Substitutions in a nanobody directed at a DUF4286 family protein

The target is a DUF4286 family protein from Flavobacteriales, or possibly one domain of it.

Target sequence: MAILSITFHTEEHKINDWNSFLEEELLEIIKNFSRKYIISEVESEMLSEGKNTNVLLFFDNQSDRIYFLENELPHISNKIFDKFSESVLIFNTFLNKIESNI

Starting nanobody: QVQLVESGGGLVQAGGSLRLSCAASRRSSSLIAMAWFRQAPGKEREFVAKIESTGDTATYGDSVKGRFTISRDKGKNTVYLQMDSLKPEDTAVYYCAALAEERRGYIGRYEHYWGQGTQVTVSS

This is the structural model for those sequences.
Amino acid sequence: MAILSITFHTEEHKINDWNSFLEEELLEIIKNFSRKYIISEVESEMLSEGKNTNVLLFFDNQSDRIYFLENELPHISNKIFDKFSESVLIFNTFLNKIESNI
Amino acid sequence: QVQLVESGGGLVQAGGSLRLSCAASRRSSSLIAMAWFRQAPGKEREFVAKIESTGDTATYGDSVKGRFTISRDKGKNTVYLQMDSLKPEDTAVYYCAALAEERRGYIGRYEHYWGQGTQVTVSS
């Protein structure tokens, strides 16, 4: 099982707008991929301004993850660019499952 | 890195037209989109128009729909903003912007690149 971890870092002054975008647009987009997902708010002891939102997307294989990265994630990033420009930053990394009981 | 070079700003009377140009260079980035933003004195930066790198999909801000047209010269990584029916409220510094993916192995991020801006002044 291949996993894509996507983190959205939102500047402090845009947190309310980001929460609305997440609830009204992004969640619907993620649901329409018909994949298992976990959406989480990130907690951190190293306090800084802003908010981190994480999305884990689960894929049957690495090829499907690459396809998503190249063909679907850019559309999400375009929507965010239009509304937030630099106020929301997007990071991603690859994870491969070792073990889970879920 | 993406470098952006803008041109075409100036002074124009209301009802007139201008065409802005932005040339992009690429080095180690995957270009996702190019866009125009504007900022008037004392106001936040406002989205104007965007064109995606894969295809001709264009998106416009509500205040410019029907008056502005974004286009791309695919061979030169150059985008244009044709501004017609200009109004005094279009007066601003216009910035070319690019969204690109920077990837180092299995870690990626979307980076924003900006030009220095070009002044557009619309007199009544």

Numbering runs sequentially along each chain and follows no antibody scheme. The site on the target comprises a helical stretch (including Leu69, Leu73, Pro74, Ser77, Asn78, Phe81 and Asp82), a loop bearing Ser85 and Glu86, and a strand from Ile90 to Phe94. All structures and binding outcomes here are computed, not measured. Each design is made from the incumbent, the best design so far, and every substitution is in the nanobody.

The first design has leucine in place of Gly108, a CDR3 residue whose backbone hydrogen-bonds to that of the target's Asn92. In simulations of the complex, it is predicted to bind less favorably than the incumbent. No reliable pose emerges, but a branched, hydrophobic side chain may be ill suited to this backbone pairing.

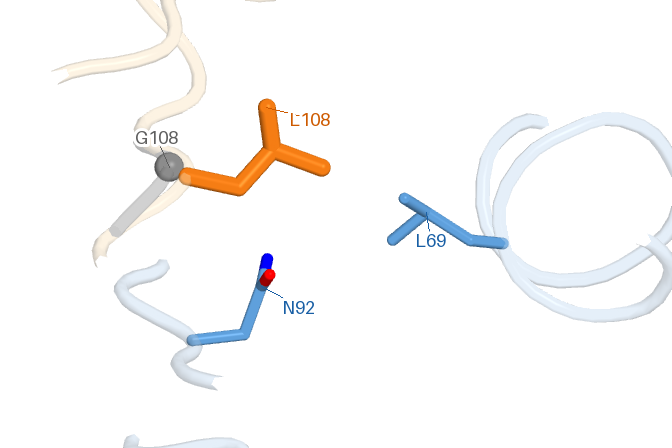
Leucine in place of Gly108 near target Leu69 and Asn92, with the old side chain gray, the new one orange and the target's residues blue. These views use one predicted model apiece and draw its polar contacts as dashes; some don't hold up in repeat predictions, and the text doesn't count them.

Next comes glycine in place of Ala35, which lies in CDR1 and rests against the target's Phe81. The computed outcome is negative for binding, and the complex is poorly defined. Losing the methyl group probably leaves a gap beside the aromatic ring and loosens the nanobody's backbone.

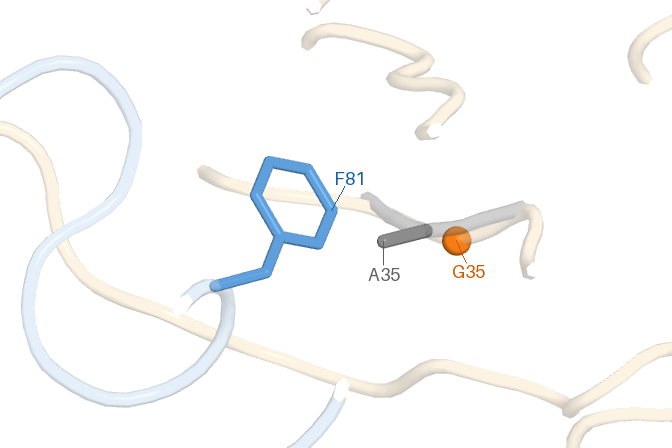
Glycine in place of Ala35, with target Phe81.

Another design puts leucine in place of Tyr110 in CDR3. The tyrosine lies against the target's Leu73, Ser77 and Ile90, and pairs its backbone with Ile90. With leucine, the nanobody is predicted to grip the target less well. Its placement is uncertain, but leucine may be too small to bridge helix and strand as a ring does.

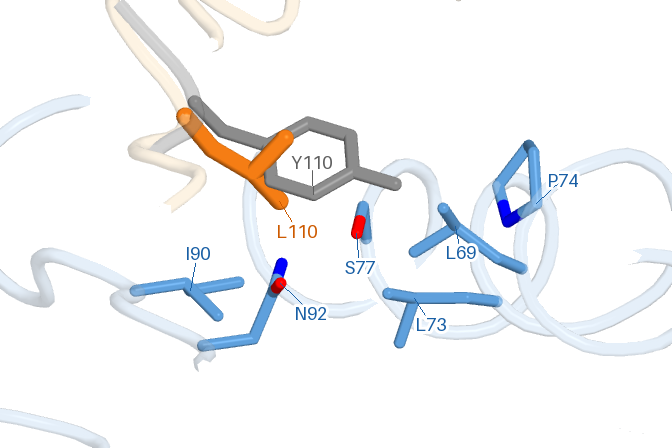
Leucine in place of Tyr110, with target Leu73, Ser77, Ile90 and their neighbors.

Aspartate in place of Gly108 again alters the backbone partner of the target's Asn92. This variant is predicted to be neither appreciably stronger nor weaker, and the incumbent stays. The backbone bond survives, and the nanobody's Ala33 reaches target Phe81, though its Lys50 and Arg103 lose some contacts. Glycine therefore seems dispensable here, provided the replacement is suitable.

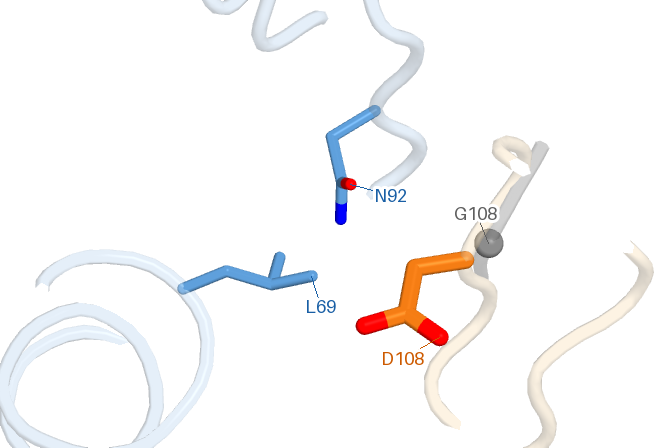
Aspartate in place of Gly108, with target Leu69 and Asn92.

Now take tyrosine in place of Arg103, a CDR3 residue that leans on the target's Leu69 and hydrogen-bonds to Asn92. The predicted result is poorer binding, with no dependable pose. A rigid ring may be unable to reproduce the reach of arginine's flexible chain and polar tip.

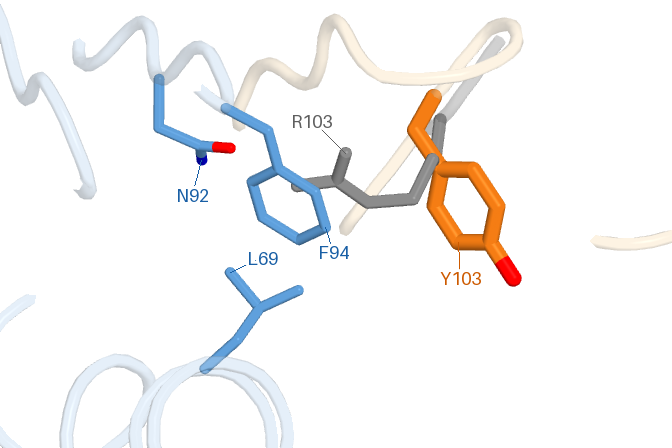
Tyrosine in place of Arg103, with target Leu69, Asn92 and Phe94.

One design combines asparagine in place of Ile107, glutamate in place of Gly108 and asparagine in place of His112. On the target, Ile107 grazes Asn92 and Thr93, Gly108 pairs with Asn92, and His112 contacts Phe81, Ser85 and Glu86 while hydrogen-bonding to the Ser85 backbone. The variant is predicted to bind less favorably than the incumbent. With three changes and no trustworthy pose, the cause cannot be assigned.

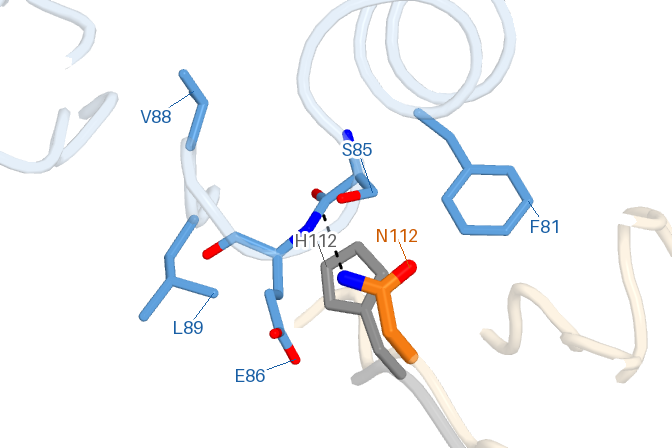
Asparagine in place of His112, with target Phe81, Ser85, Glu86 and nearby residues.

Tyrosine in place of Leu99 changes a CDR3 side chain that lies against the target's Ser77 and Phe81. The computed outcome is positive for binding, and this design becomes the incumbent. Tyr99 keeps both partners, and its broad ring probably covers them more fully. The nanobody's Lys50 now meets target Phe81, Glu101 hydrogen-bonds to target Asn92, and Arg103 reaches target Phe94, although a salt bridge to target Lys14 and packing on target Asp82 disappear.

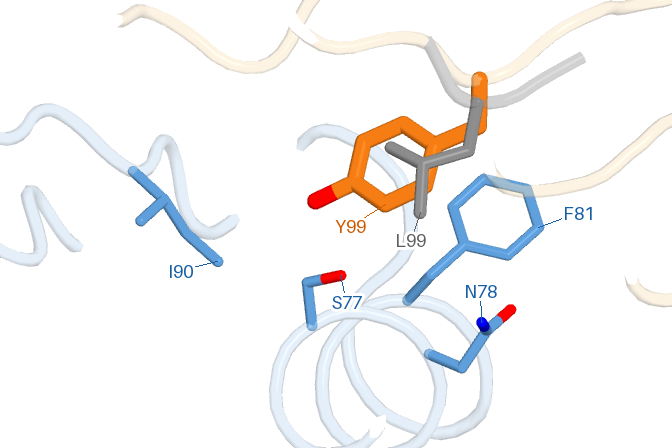
Tyrosine in place of Leu99, with target Ser77, Asn78, Phe81 and Ile90.

The next design has histidine in place of Glu52 and valine in place of Ile107. Glu52, in CDR2, sits against the target's Asn78, while Ile107 only brushes the target strand. With this pair, the modelled grip is far worse. No convincing complex forms, so neither substitution can be singled out.

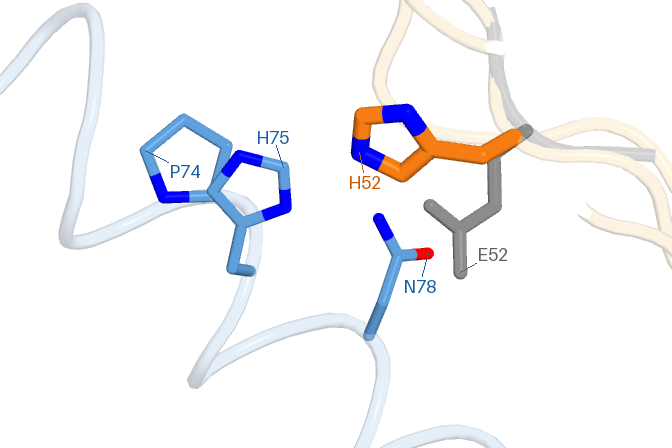
Histidine in place of Glu52, with target Pro74, His75 and Asn78.

Asparagine in place of Arg109 shortens a CDR3 side chain that rests on the target's Phe91. The variant is predicted to be the weaker binder. Asn109 still touches Phe91, so the contacts alone do not explain the loss. Arginine's length and positive charge may make it a better partner for an aromatic face.

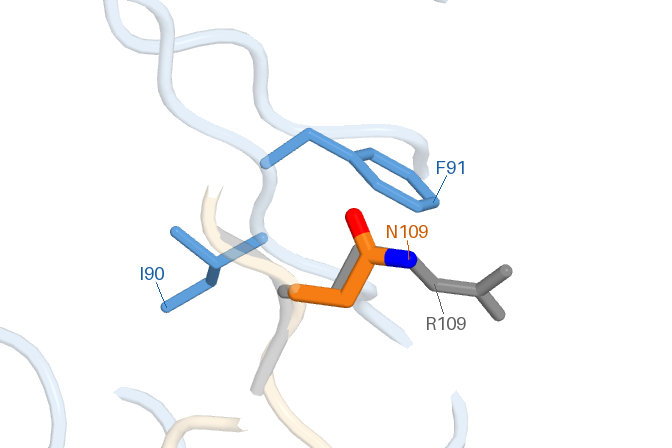
Asparagine in place of Arg109, with target Ile90 and Phe91.

Leucine in place of Ile107 is then joined by serine in place of Gly108, the former positioned loosely by the target's Asn92 and Thr93 and the latter backbone-bonded to Asn92. The prediction comes down to poorer binding. Leu107 settles on Thr93 and Ser108 adds a hydrogen bond to Asn92, but the nanobody's Glu101 and Arg103 lose theirs, and Arg103 leaves target Phe94. The new contacts may simply displace more useful ones.

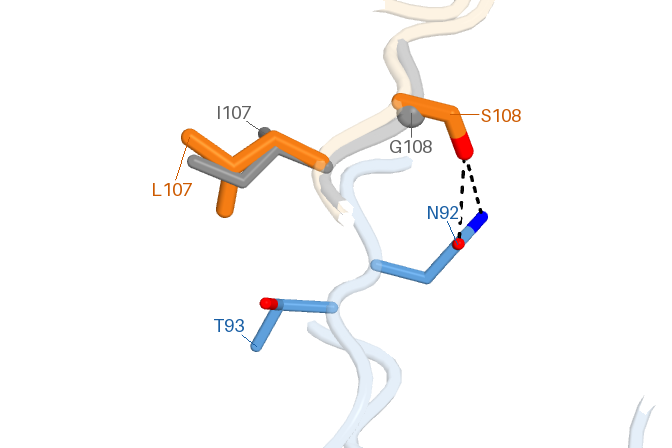
Leucine in place of Ile107 and serine in place of Gly108, with target Asn92 and Thr93.

Consider phenylalanine in place of His112, which in the incumbent contacts the target's Phe81 and Glu86. In simulations, this design is predicted to bind far more favorably, and it becomes the incumbent. Phe112 lies against Phe81, Ser85 and Glu86, although the nanobody's Arg103 slips off target Phe94. A nonpolar ring probably suits the surface beside Phe81, and it costs less to remove from water than histidine does.

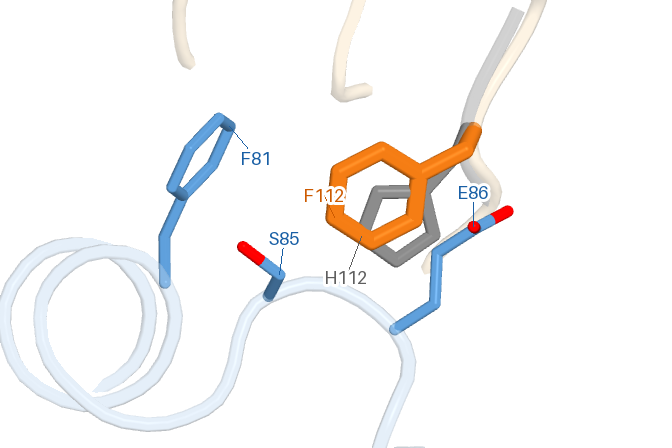
Phenylalanine in place of His112, with target Phe81, Ser85 and Glu86.

Glycine in place of Tyr106 comes together with phenylalanine in place of Tyr110. Tyr106, in CDR3, lies on the target's Phe94 and makes backbone hydrogen bonds with Thr93 and Phe94, while Tyr110 spans target Leu73, Ser77 and Ile90. The computed outcome is positive for binding, and both substitutions are carried forward. Gly106 retains only the backbone bond to Phe94, a residue that the nanobody's Arg103 now touches again. Phe110 keeps all of tyrosine's contacts, suggesting that the hydroxyl is unnecessary, but the gain belongs to the pair.

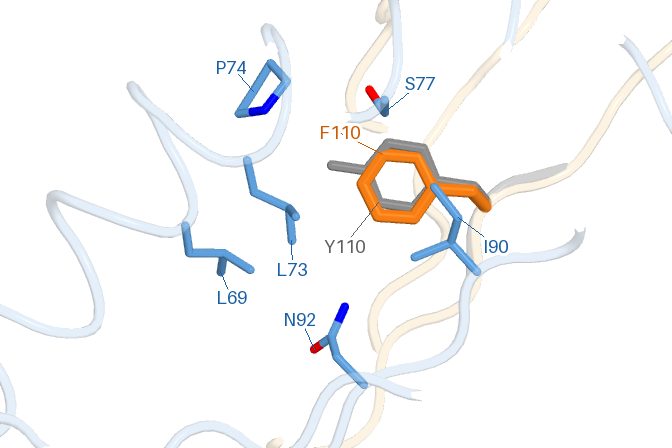
Phenylalanine in place of Tyr110, with target Leu73, Ser77, Ile90 and their neighbors.

Lysine in place of Arg103 alters a residue that now lies on the target's Leu69 and Phe94 and hydrogen-bonds to Asn92. With lysine, the predicted grip is worse. Lys103 scarcely reaches Leu69, and the backbone bond of the nanobody's Gly106 shifts from target Phe94 to Thr93. Since tyrosine also did worse here, arginine's particular shape seems to matter, and positive charge alone appears insufficient.

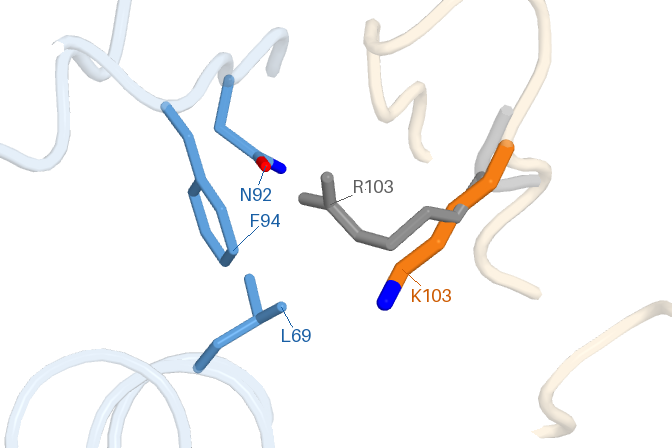
Lysine in place of Arg103, with target Leu69, Asn92 and Phe94.

Another CDR3 design has tyrosine in place of Glu101, aspartate in place of Glu102 and glutamate in place of Ile107. Glu101 hydrogen-bonds to the target's Asn92, Glu102 has no lasting contact, and Ile107 skims target Asn92 and Thr93. The variant is predicted to be the stronger binder and becomes the incumbent. Tyr101 keeps the hydrogen bond and adds packing on target Leu69, while Asp102 stays clear and Glu107 remains marginal. The nanobody's Arg103 gives up target Asn92 and Phe94. The new ring is a plausible source of the gain, though it is not tested alone.

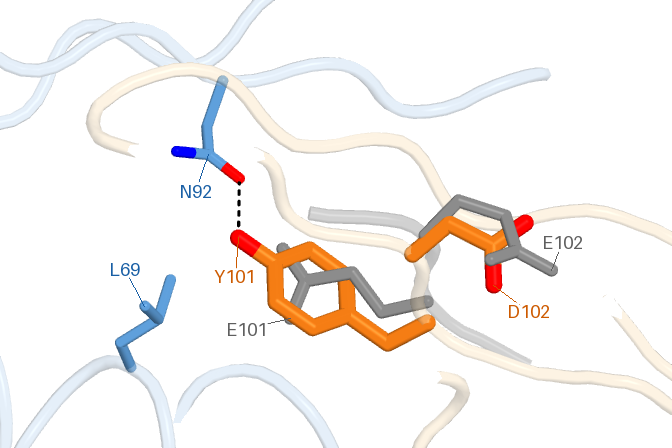
Tyrosine in place of Glu101 and aspartate in place of Glu102, with target Leu69 and Asn92.

Valine in place of Ile32 trims a CDR1 side chain that rests on the target's Pro74. Predicted binding is essentially unaffected, and the incumbent stays. Val32 only grazes Pro74, Ser77 and Asn78, which suggests that close packing here contributes little.

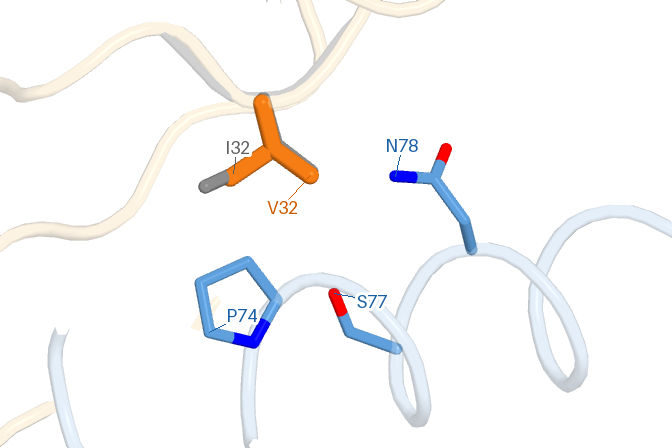
Valine in place of Ile32, with target Pro74, Ser77 and Asn78.

Glycine in place of Thr54 and isoleucine in place of Thr57 change CDR2 residues that make no persistent target contact. In simulations, the variant is predicted to bind about as favorably as the incumbent, which is retained. The new residues also stay away from the target, the likely reason that little changes.

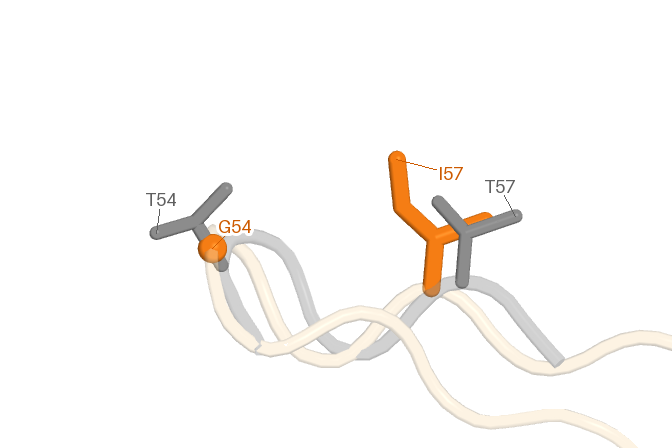
Glycine in place of Thr54 and isoleucine in place of Thr57, with no target residue near enough to draw.

Next, histidine in place of Ile32 accompanies methionine in place of Tyr99 and isoleucine in place of Gly106. On the target, Ile32 meets Pro74, Tyr99 covers Ser77 and Phe81, and Gly106 pairs with the Phe94 backbone. The computed outcome is strongly negative for binding. Yet all those contacts persist, Met99 adds target Asn78, and Ile106 packs on Phe94 and bonds to Thr93. The nanobody's Tyr101 does leave target Leu69, and its Lys50 loses a hydrogen bond to Asn78 as its Glu52 gains one. Losing the ring at 99 may contribute, but the contacts do not account for so large a drop.

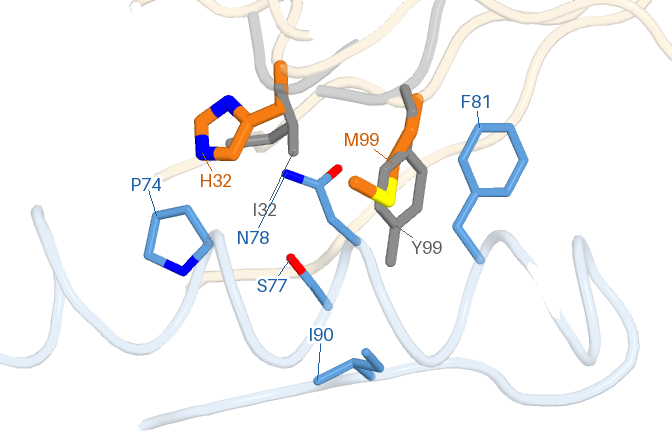
Histidine in place of Ile32 and methionine in place of Tyr99, with target Pro74, Ser77, Asn78, Phe81 and Ile90.

Tyrosine in place of Ala33 enlarges a CDR1 residue that lightly touches the target's Asn78 and Phe81. With it, the nanobody is predicted to grip far less well. Tyr33 packs on both, and the nanobody's Glu52 gains a hydrogen bond to Asn78. However, its Ile32 leaves target Pro74, its Lys50 loses the Asn78 backbone, and its Arg45 loses a salt bridge to target Glu86. The ring probably wedges the partners out of their former fit.

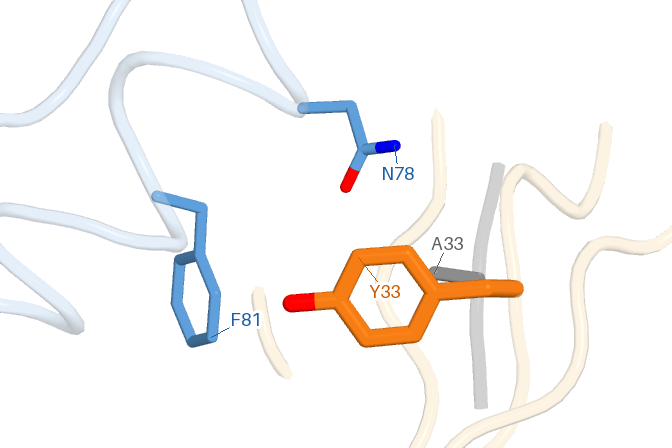
Tyrosine in place of Ala33, with target Asn78 and Phe81.

The best design overall carries Tyr99, Tyr101, Asp102, Gly106, Glu107, Phe110 and Phe112, all in CDR3. It is predicted to bind far better than the starting nanobody, and its interface is modelled with confidence.

Final nanobody: QVQLVESGGGLVQAGGSLRLSCAASRRSSSLIAMAWFRQAPGKEREFVAKIESTGDTATYGDSVKGRFTISRDKGKNTVYLQMDSLKPEDTAVYYCAAYAYDRRGGEGRFEFYWGQGTQVTVSS

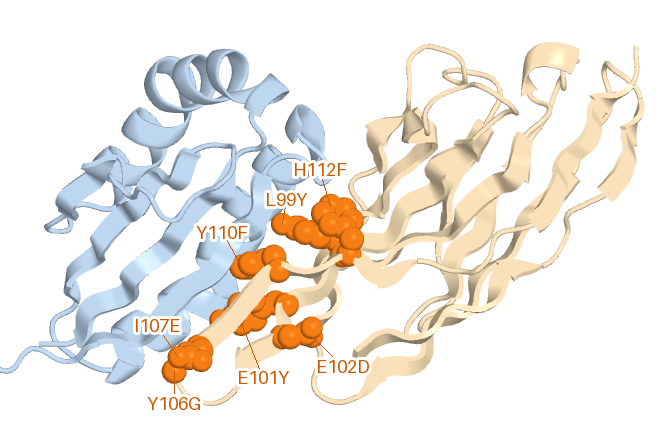
The final complex, with the target pale blue, the nanobody pale orange and side chains that differ from the start as orange spheres.

The predictions favor a binder that surrounds the target's Phe81. Tyrosine at nanobody position 99 and, especially, phenylalanine at 112 each improve the modelled binding on their own, alongside Ala35 and the framework residues Phe37 and Phe47. An aromatic ring at 110 bridges target Leu73, Ser77 and Ile90, and tyrosine at 101, favored as part of a group, serves both Leu69 and Asn92. The backbones of nanobody residues 106, 108 and 110 pair with the target strand, while arginine is preferred at 103, by target Leu69, and at 109, by target Phe91. Among the polar contacts, the nanobody's Lys50 engages target Asn78 and Asp82, and its Arg45 and Trp114 engage target Glu86.

The predictions disfavor a bulky ring at nanobody position 33, glycine at 35, leucine at 108 or 110, and the tested replacements for either CDR3 arginine. They tolerate valine at 32, aspartate at 108 and the paired changes at 54 and 57. Above all, they favor well-placed aromatic side chains that leave the surrounding fit intact, and they do not reliably reward a new contact that comes at the expense of its neighbors.